Our target is an Imm42 family immunity protein from Flavobacterium.

Here is its sequence: MEIDDQTVEYIGENDGFFIRYLLIKNDPNFAFCHLFLNGQIIGDQNEACYLVTWLSSMRNVKERIADNSKLLYHREFFNRNDQELFELILKSNELKNDFNIESDYLPVLENEVWNNCHISIDETTDAYLIMMLEIDDKIKFLWKGWRQPCAIDKISRLYSVVIDKKVIIETIEKVLSKLQPSNN

And here is the 72-residue minibinder we start from: MSFREKLDALHTVKLYARIAAKMRREGYSREDALEIAKEEVGEEAYELLMKYLSSGHPEIKRDYRDVVEPIR

The predicted pose of the binder on its target:
Amino acid sequence: MEIDDQTVEYIGENDGFFIRYLLIKNDPNFAFCHLFLNGQIIGDQNEACYLVTWLSSMRNVKERIADNSKLLYHREFFNRNDQELFELILKSNELKNDFNIESDYLPVLENEVWNNCHISIDETTDAYLIMMLEIDDKIKFLWKGWRQPCAIDKISRLYSVVIDKKVIIETIEKVLSKLQPSNN
Amino acid sequence: MSFREKLDALHTVKLYARIAAKMRREGYSREDALEIAKEEVGEEAYELLMKYLSSGHPEIKRDYRDVVEPIR
């Protein structure tokens, strides 16, 4: 794998939330695009992304935060730790199965909670379960790797970071401006 | 099918849908794009993609619109 830092671009000033990308000169529909949460790559650095899909997913994350952030909150999120929050969102999934649910005492919330809080970016991030929710007017991201390939030392370990909404929105707006000159 | 198995199936569908979507953007008709993708990945993966398209799976519908739209 070649690492060439002079053609790699970074978007975002916050170490908790930034984007790294590398364009592919002979394939304009693909790029290596990576979201970083709390310094961890979310994705597979060895896999190019279909750029249309990856950018569409970033726009969706921005729109959910900017225009629909009330849907990222639920009253059952109050005073919960990260493991409980992750399991509340996971348990609301109608298709849930064997994902080591440890908090049997937690209620099963409506399926809209999963739909509102779960993030799927593209196939390069499918080894991760990624969620976002609102806490105190900020966004908490929760994620774990559940299979390879992922860049996590211990699969199934839960990670989190809290990021200001403005940071997320501005970072995504910058990458969309750089990479998505026209969608039509 | 378990949740993990559904995640793996969706992943497989996405890999195949992006081939078809790429071919559409390179100028192939929807019909030709789907045929190229089927030849790359086999009939079983194609059948699964068509199942996900017909059910209106939100990720496939959102992200692979170029494959979802009918031929015109």
């Amino acid at each position: 794998m070649e690492i060439d830092d002079q053609t790699v671009e970074y978007i975002g000033e916050n170490d908790g939330f930034f984007i790294r990308y590398l364009l592919i000169k002979n394939d304009p529909n693909f790029a290596f695009c990576h979201l970083f949460l709390n310094g961890q790559i979310i994705g597979d650095q060895n896999e190019a992304c279909y750029l249309v899909t990856w950018l569409s997913s970033m726009r969706n994350v921005k729109e959910r935060i900017a225009d629909n952030s009330k849907l990222l909150y639920h009253r059952e999120f109050f005073n919960r730790n990260d493991q409980e929050l992750f399991e509340l969102i996971l348990k609301s999934n109608e298709l849930k199965n064997d994902f080591n649910i440890e908090s049997d005492y937690l209620p099963v919330l409506e399926n809209e909670v999963w739909n509102n809080c779960h993030i799927s970016i593209d196939e390069t991030t499918d080894a991760y379960l990624i969620m976002m929710l609102e806490i105190d007017d900020k966004i908490k991201f929760l994620w774990k790797g559940w299979r390879q390939p992922c860049a996590i030392d211990k699969i199934s370990r839960l990670y989190s970071v809290v990021i200001d909404k403005k940071v997320i929105i501005e970072t995504i707006e910058k990458v969309l401006s750089k990479l998505q000159p026209s969608n039509n | 099918m378990s949740f993990r198995e559904k995640l793996d199936a969706l992943h497989t569908v996405k890999l195949y849908a992006r081939i078809a979507a790429k071919m559409r953007r390179e100028g192939y008709s929807r019909e030709d794009a789907l045929e190229i993708a089927k030849e790359e990945v086999g009939e079983e993966a194609y059948e699964l993609l068509m199942k996900y398209l017909s059910s209106g799976h939100p990720e496939i519908k959102r992200d692979y619109r170029d494959v979802v739209e009918p031929i015109r």

Every structure and binding effect you will meet is a model's prediction, with no experiment behind it.

The first design puts L15S into the binder's first helix, and it is predicted to bind more strongly than the start. Leu15 rests against the target's Glu123, which the smaller serine only grazes. The whole binder also shifts: its Phe3 gains a backbone hydrogen bond with target Lys96, and its His11 a hydrogen bond to target Arg147, while hydrogen bonds to target Ser120 and Thr53 disappear. The benefit may owe more to this reseating than to serine itself. This design becomes the running best.

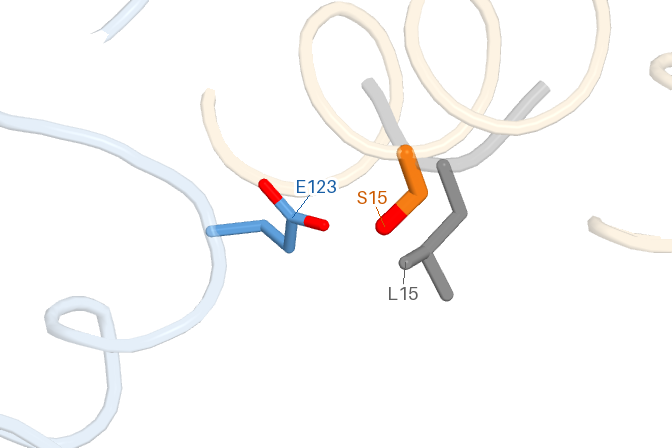
L15S beside target Glu123, with the old side chain in gray, the new one in orange and the target in blue. Each close-up shows one of several predicted models, with close polar atoms joined by dashes; the discussion ignores those that don't recur across predictions.

Next come Y52L in the third helix and V67M in the fourth, which are expected to leave the binder far less able to bind. In the running best, Tyr52 lies against the target's Leu95, and Val67 against its Thr53. The variant cannot be placed reliably on the target, so we cannot tell whether losing the ring or lengthening residue 67 does the harm. We keep neither.

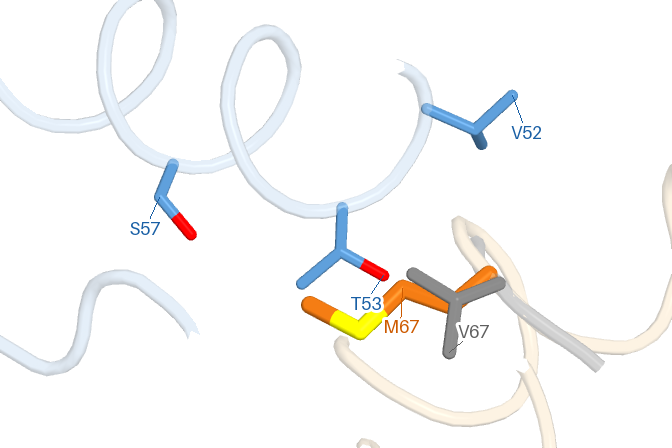
V67M with target Val52, Thr53 and Ser57.

With H11R in the first helix and D66G in the fourth, binding is expected to fall sharply. The binder's His11 sits against target Glu123 and hydrogen bonds to target Asp126 and Arg147, whereas its Asp66 only skims the surface. No dependable complex emerges. A long, positive arginine may sit badly beside the target's own Arg147, and glycine may loosen its helix, but both are inferences. The running best stands.

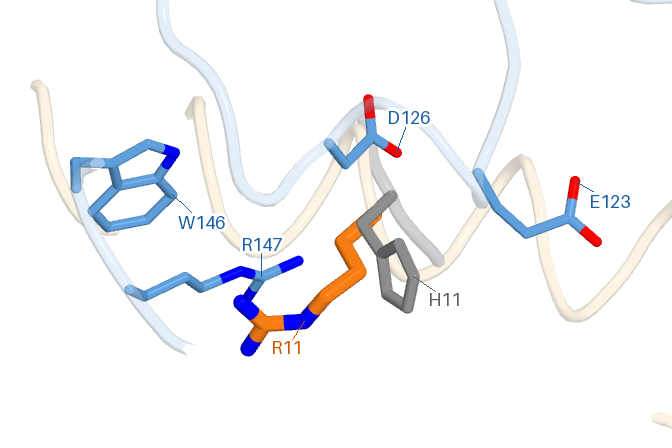
H11R, overlaid on the earlier design's pose, with target Glu123, Asp126, Trp146 and Arg147.

Now take F3Y in the first helix with E59D in the fourth: the computed outcome is strongly negative for binding. The binder's Phe3 nestles among the target's Leu90, Phe99 and Trp114, and its Glu59 hydrogen bonds to target Trp114 and His118. Tyrosine brings a hydroxyl into largely greasy surroundings, and aspartate shortens the acid's reach. Either could matter, and we have no trustworthy structure to decide. Both are dropped.

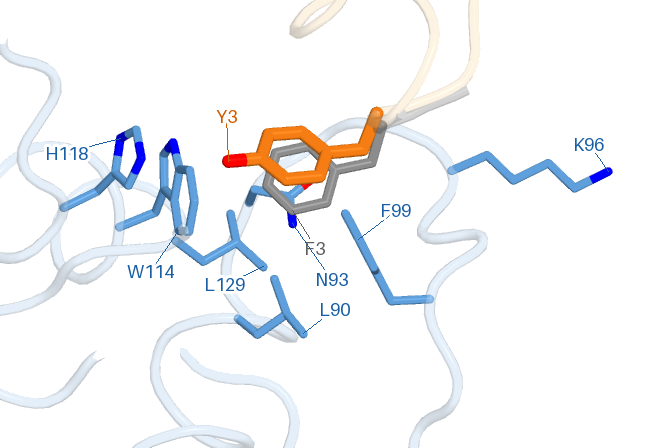
F3Y among target residues including Leu90, Asn93, Phe99 and Trp114.

The design carrying L7F and R18I, both in the first helix, is predicted to be by far the weaker binder. Binder Leu7 fits against the target's Phe99, Leu129 and Trp146. Binder Arg18 lies along target Phe30 and Tyr50, forms salt bridges with Glu47 and Glu123, and hydrogen bonds to the backbone of Ala48. The variant's position is uncertain, but isoleucine cannot supply those polar bonds, and phenylalanine may be too bulky for leucine's place. We set it aside.

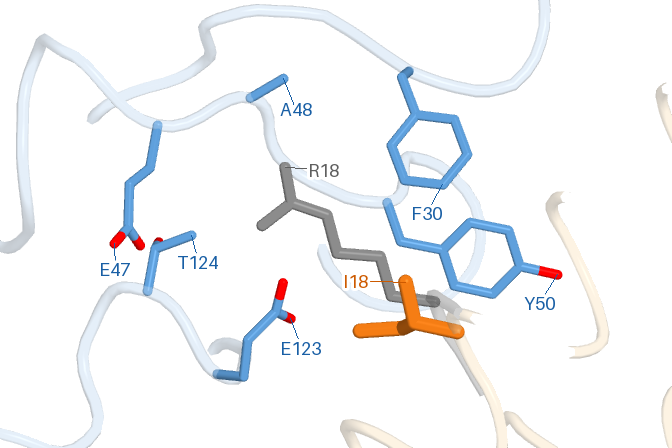
R18I with target Phe30, Glu47, Ala48, Tyr50 and Glu123.

Staying on that helix, R4K with L7Q is expected to leave the binder less able to bind. Its Arg4 hydrogen bonds with the target's Asp98 and leans on Phe99 and Trp146; lysine merely brushes Asp98 and Trp146. Glutamine at binder position 7 keeps target Trp146 but loses Phe99 and Leu129, as we might expect of a polar group on a hydrophobic patch. Both positions lose contacts, so we cannot divide the blame, and neither mutation stays.

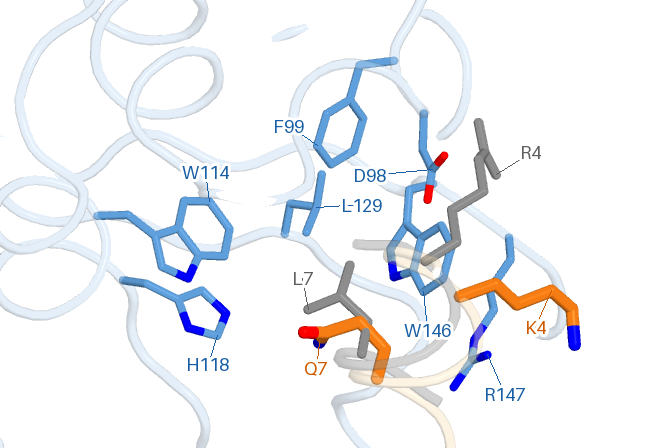
L7Q and R4K with target residues including Asp98, Phe99, Leu129 and Trp146.

When H11R is paired with P70E, in the binder's closing loop, predicted binding drops steeply. Pro70 has no lasting contact with the target at this stage, and the variant finds no convincing placement. Suspicion therefore falls again on losing His11's hydrogen bonds to target Asp126 and Arg147, although arginine has not been tested alone. The running best is unchanged.

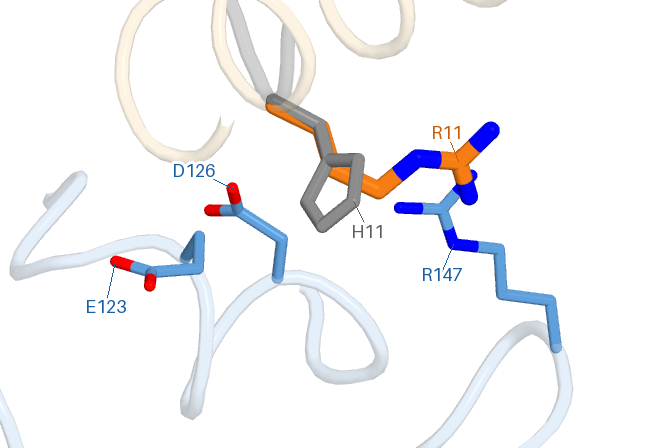
H11R, superimposed on the earlier design's pose, with target Glu123, Asp126 and Arg147.

For R25S in the first helix and V67S in the fourth, the computed outcome is strongly positive for binding. Binder Arg25 gives up a salt bridge to target Asp27, which serine hardly reaches. At binder position 67, valine simply rests on target Thr53, but serine hydrogen bonds to it, a natural match between small hydroxyl-bearing residues. The binder's Pro70 also settles against target Val52. Those gains plausibly explain the result, though the mutations arrive together. Both go into the new running best.

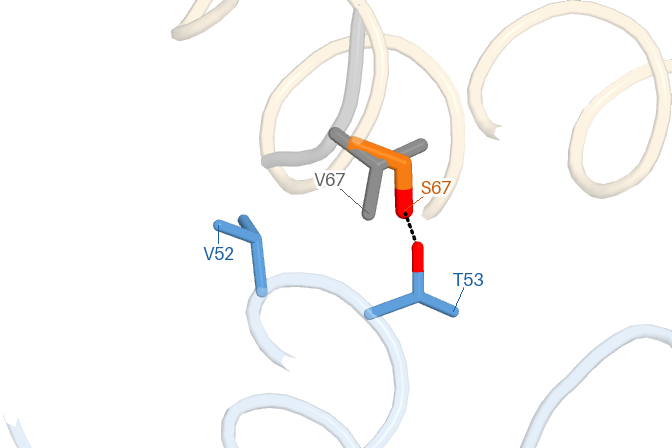
V67S with target Val52 and Thr53.

From there we build L7P with H11Y, both in the first helix, and get a much weaker predicted binder. We cannot say where it sits on the target. Proline tends to disrupt a helix, here just where Leu7 meets the target's Phe99, Leu129 and Trp146. Tyrosine may also be too large to reproduce histidine's bonds to target Asp126 and Arg147. Neither is carried forward.

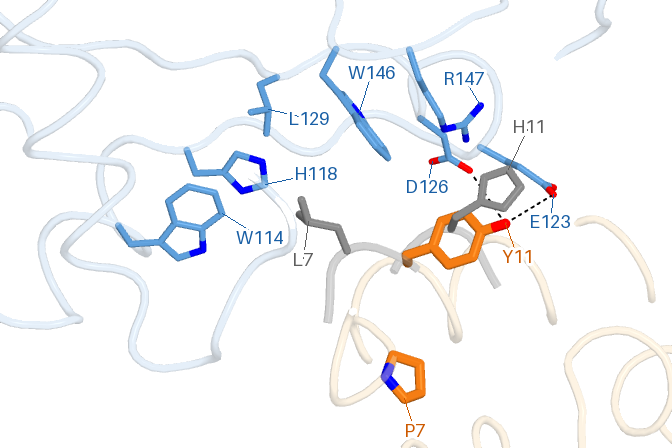
H11Y and L7P with target residues including Asp126, Leu129, Trp146 and Arg147.

K38I, in the second helix, is expected to leave the binder about as able to bind as before. Neither lysine nor isoleucine makes a persistent contact with the target here, which fits that result. Elsewhere, the salt bridge from binder Lys22 to target Asp27 disappears at no evident cost. With nothing gained, Lys38 stays.

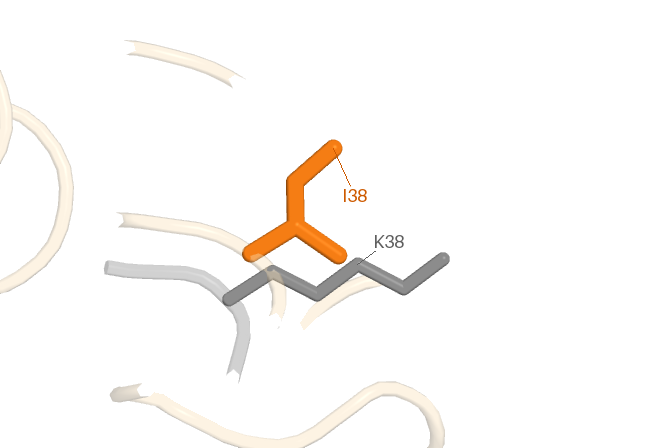
K38I, with no target residue near enough to be drawn.

With K22M alone, in the first helix, binding is expected to decrease. Lysine both lies against the target's Phe30 and pairs with its Asp27; methionine keeps the ring contact but has no charge to offer. It is tempting to blame the salt bridge, yet we just saw it vanish harmlessly, so the contacts explain this only in part. A positive charge near that acid may help even without a direct bridge. We keep Lys22.

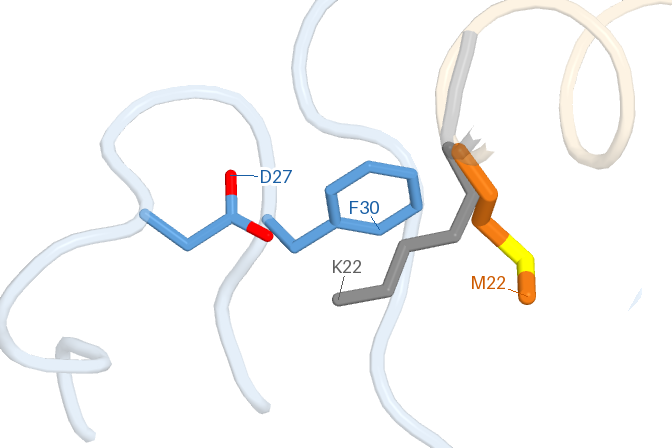
K22M with target Asp27 and Phe30.

Computed against the running best, F3Y with A17V, both in the first helix, is strongly negative for binding. Yet Tyr3 keeps phenylalanine's contacts and adds target Leu129, while Val17 touches target Tyr50 just as alanine does. The contacts do not account for the loss. Burying a hydroxyl could be costly, or valine could suit the helix less well than alanine. We discard the pair.

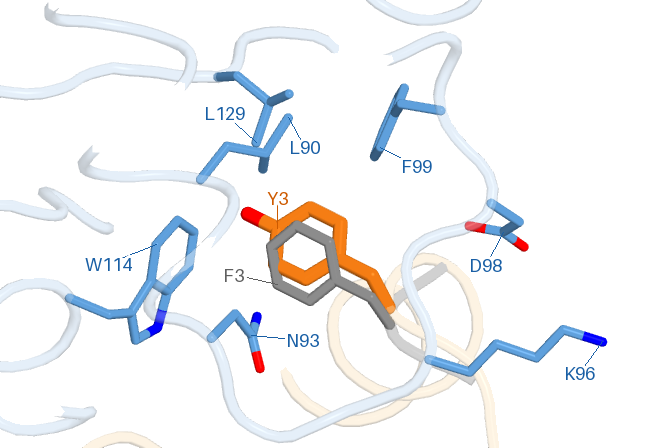
F3Y with target residues including Leu90, Phe99, Trp114 and Leu129.

Our next design combines L7E and R18E in the first helix, and it is modelled as a far weaker binder. No reliable arrangement appears, so we reason from the old contacts. One glutamate replaces a leucine facing the target's hydrophobic Phe99, Leu129 and Trp146. The other replaces an arginine paired with target Glu123, presumably turning attraction into repulsion. The running best stays as it is.

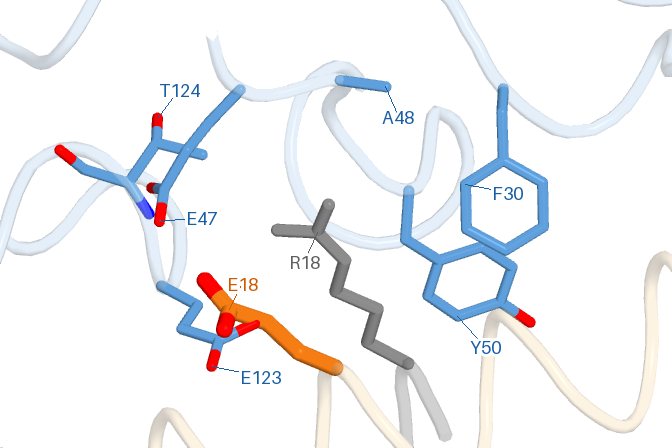
R18E, laid onto the earlier design's pose, with target Phe30, Glu47, Tyr50 and Glu123.

S15L with S25Q, again in the first helix, is predicted to leave the binder better able to bind. The restored Leu15 only grazes target Glu123, as serine does, so serine there is evidently not essential. Gln25 reaches farther than Ser25, hydrogen bonding to the target's Asn29 and resting against Asn29 and Phe30, while binder Ala17 loses its contact with target Tyr50. Glutamine's longer, neutral side chain seems the likelier source of the gain, though it is not isolated. This is our new running best.

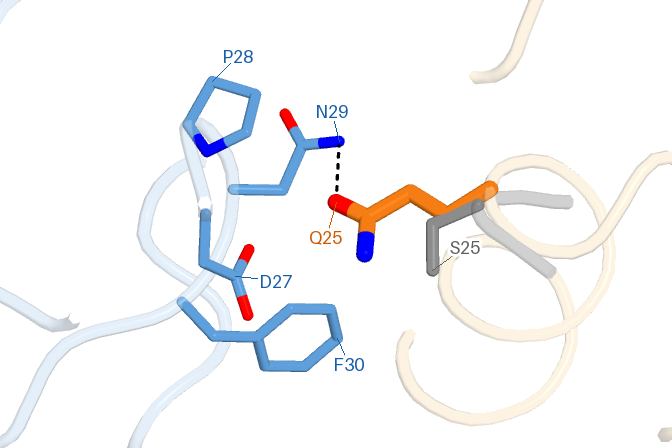
S25Q with target Asp27, Pro28, Asn29 and Phe30.

Add S2N in the opening loop and R62Y in the fourth helix, and expected binding falls a long way. Asparagine preserves serine's hydrogen bond to target Asp98. Binder Arg62 lies against target Asn60, despite the like charge of target Arg64 nearby, whereas tyrosine finds no steady partner. The binder's Glu59, Asp66 and Ser67 also lose their hydrogen bonds to target His118, Ser56 and Thr53, respectively. That suggests a loosened fourth helix, and we take neither mutation.

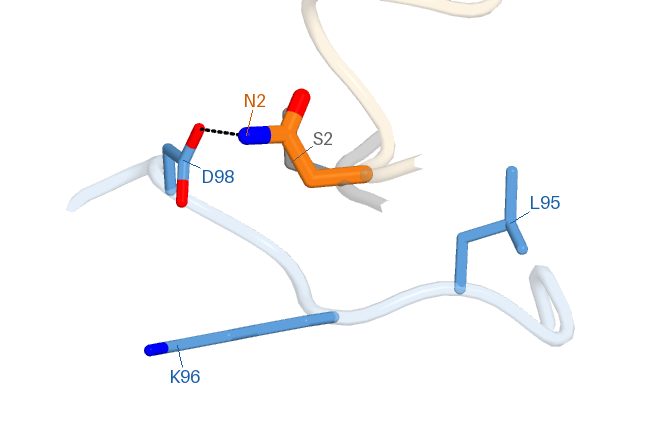
S2N with target Leu95, Lys96 and Asp98.

For S67M alone, in the fourth helix, the computed effect on binding is strongly negative. Methionine still touches target Thr53 but loses the hydrogen bond, and binder Pro70 comes away from target Val52. Because this mutation stands alone, it supports the inference that a small polar side chain suits this spot and lets the binder's tail lie close. Ser67 stays.

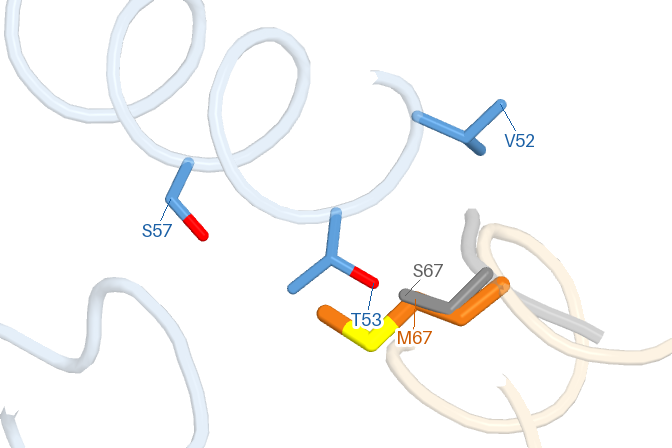
S67M with target Val52, Thr53 and Ser57.

The best design overall is thus the one made by S15L and S25Q. With position 15 back to leucine, it differs from the start only by R25Q and V67S, and it is predicted to bind far better, through a confidently modelled interface.

Here is its sequence: MSFREKLDALHTVKLYARIAAKMRQEGYSREDALEIAKEEVGEEAYELLMKYLSSGHPEIKRDYRDSVEPIR

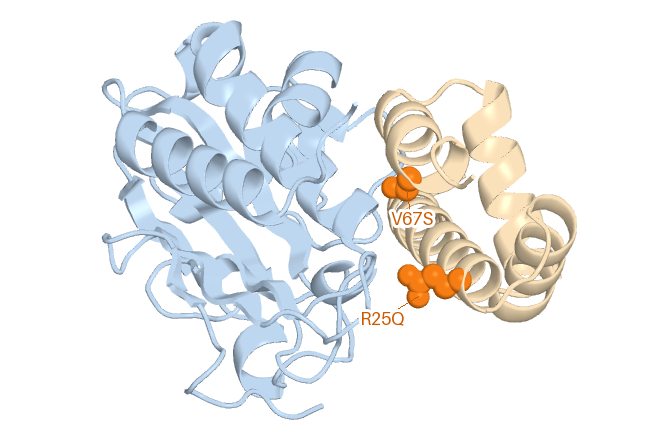
The final complex, with the target in pale blue, the binder in pale orange and the side chains from R25Q and V67S as orange spheres.

So what does this target want? The predictions favor a first helix that presents hydrophobic Phe3 and Leu7 to the target's Leu90, Phe99, Trp114, Leu129 and Trp146, with the binder's Arg4 alongside. Farther along, they favor His11, Lys14 and Arg18 facing the target's acidic Asp126 and Glu123, then Lys22 near target Phe30 and a glutamine at position 25 reaching target Asn29. On the binder's fourth helix, they favor keeping Glu59, Arg62 and Asp66, with a small hydrogen-bonding serine at position 67 against target Thr53.

The clearest things to avoid are methionine at binder positions 67 and 22, each tested alone. Paired mutations add more tentative warnings: tyrosine at 3 or 62, polar, aromatic or helix-breaking replacements at 7, larger side chains at 11, and losing the positive charge at 18.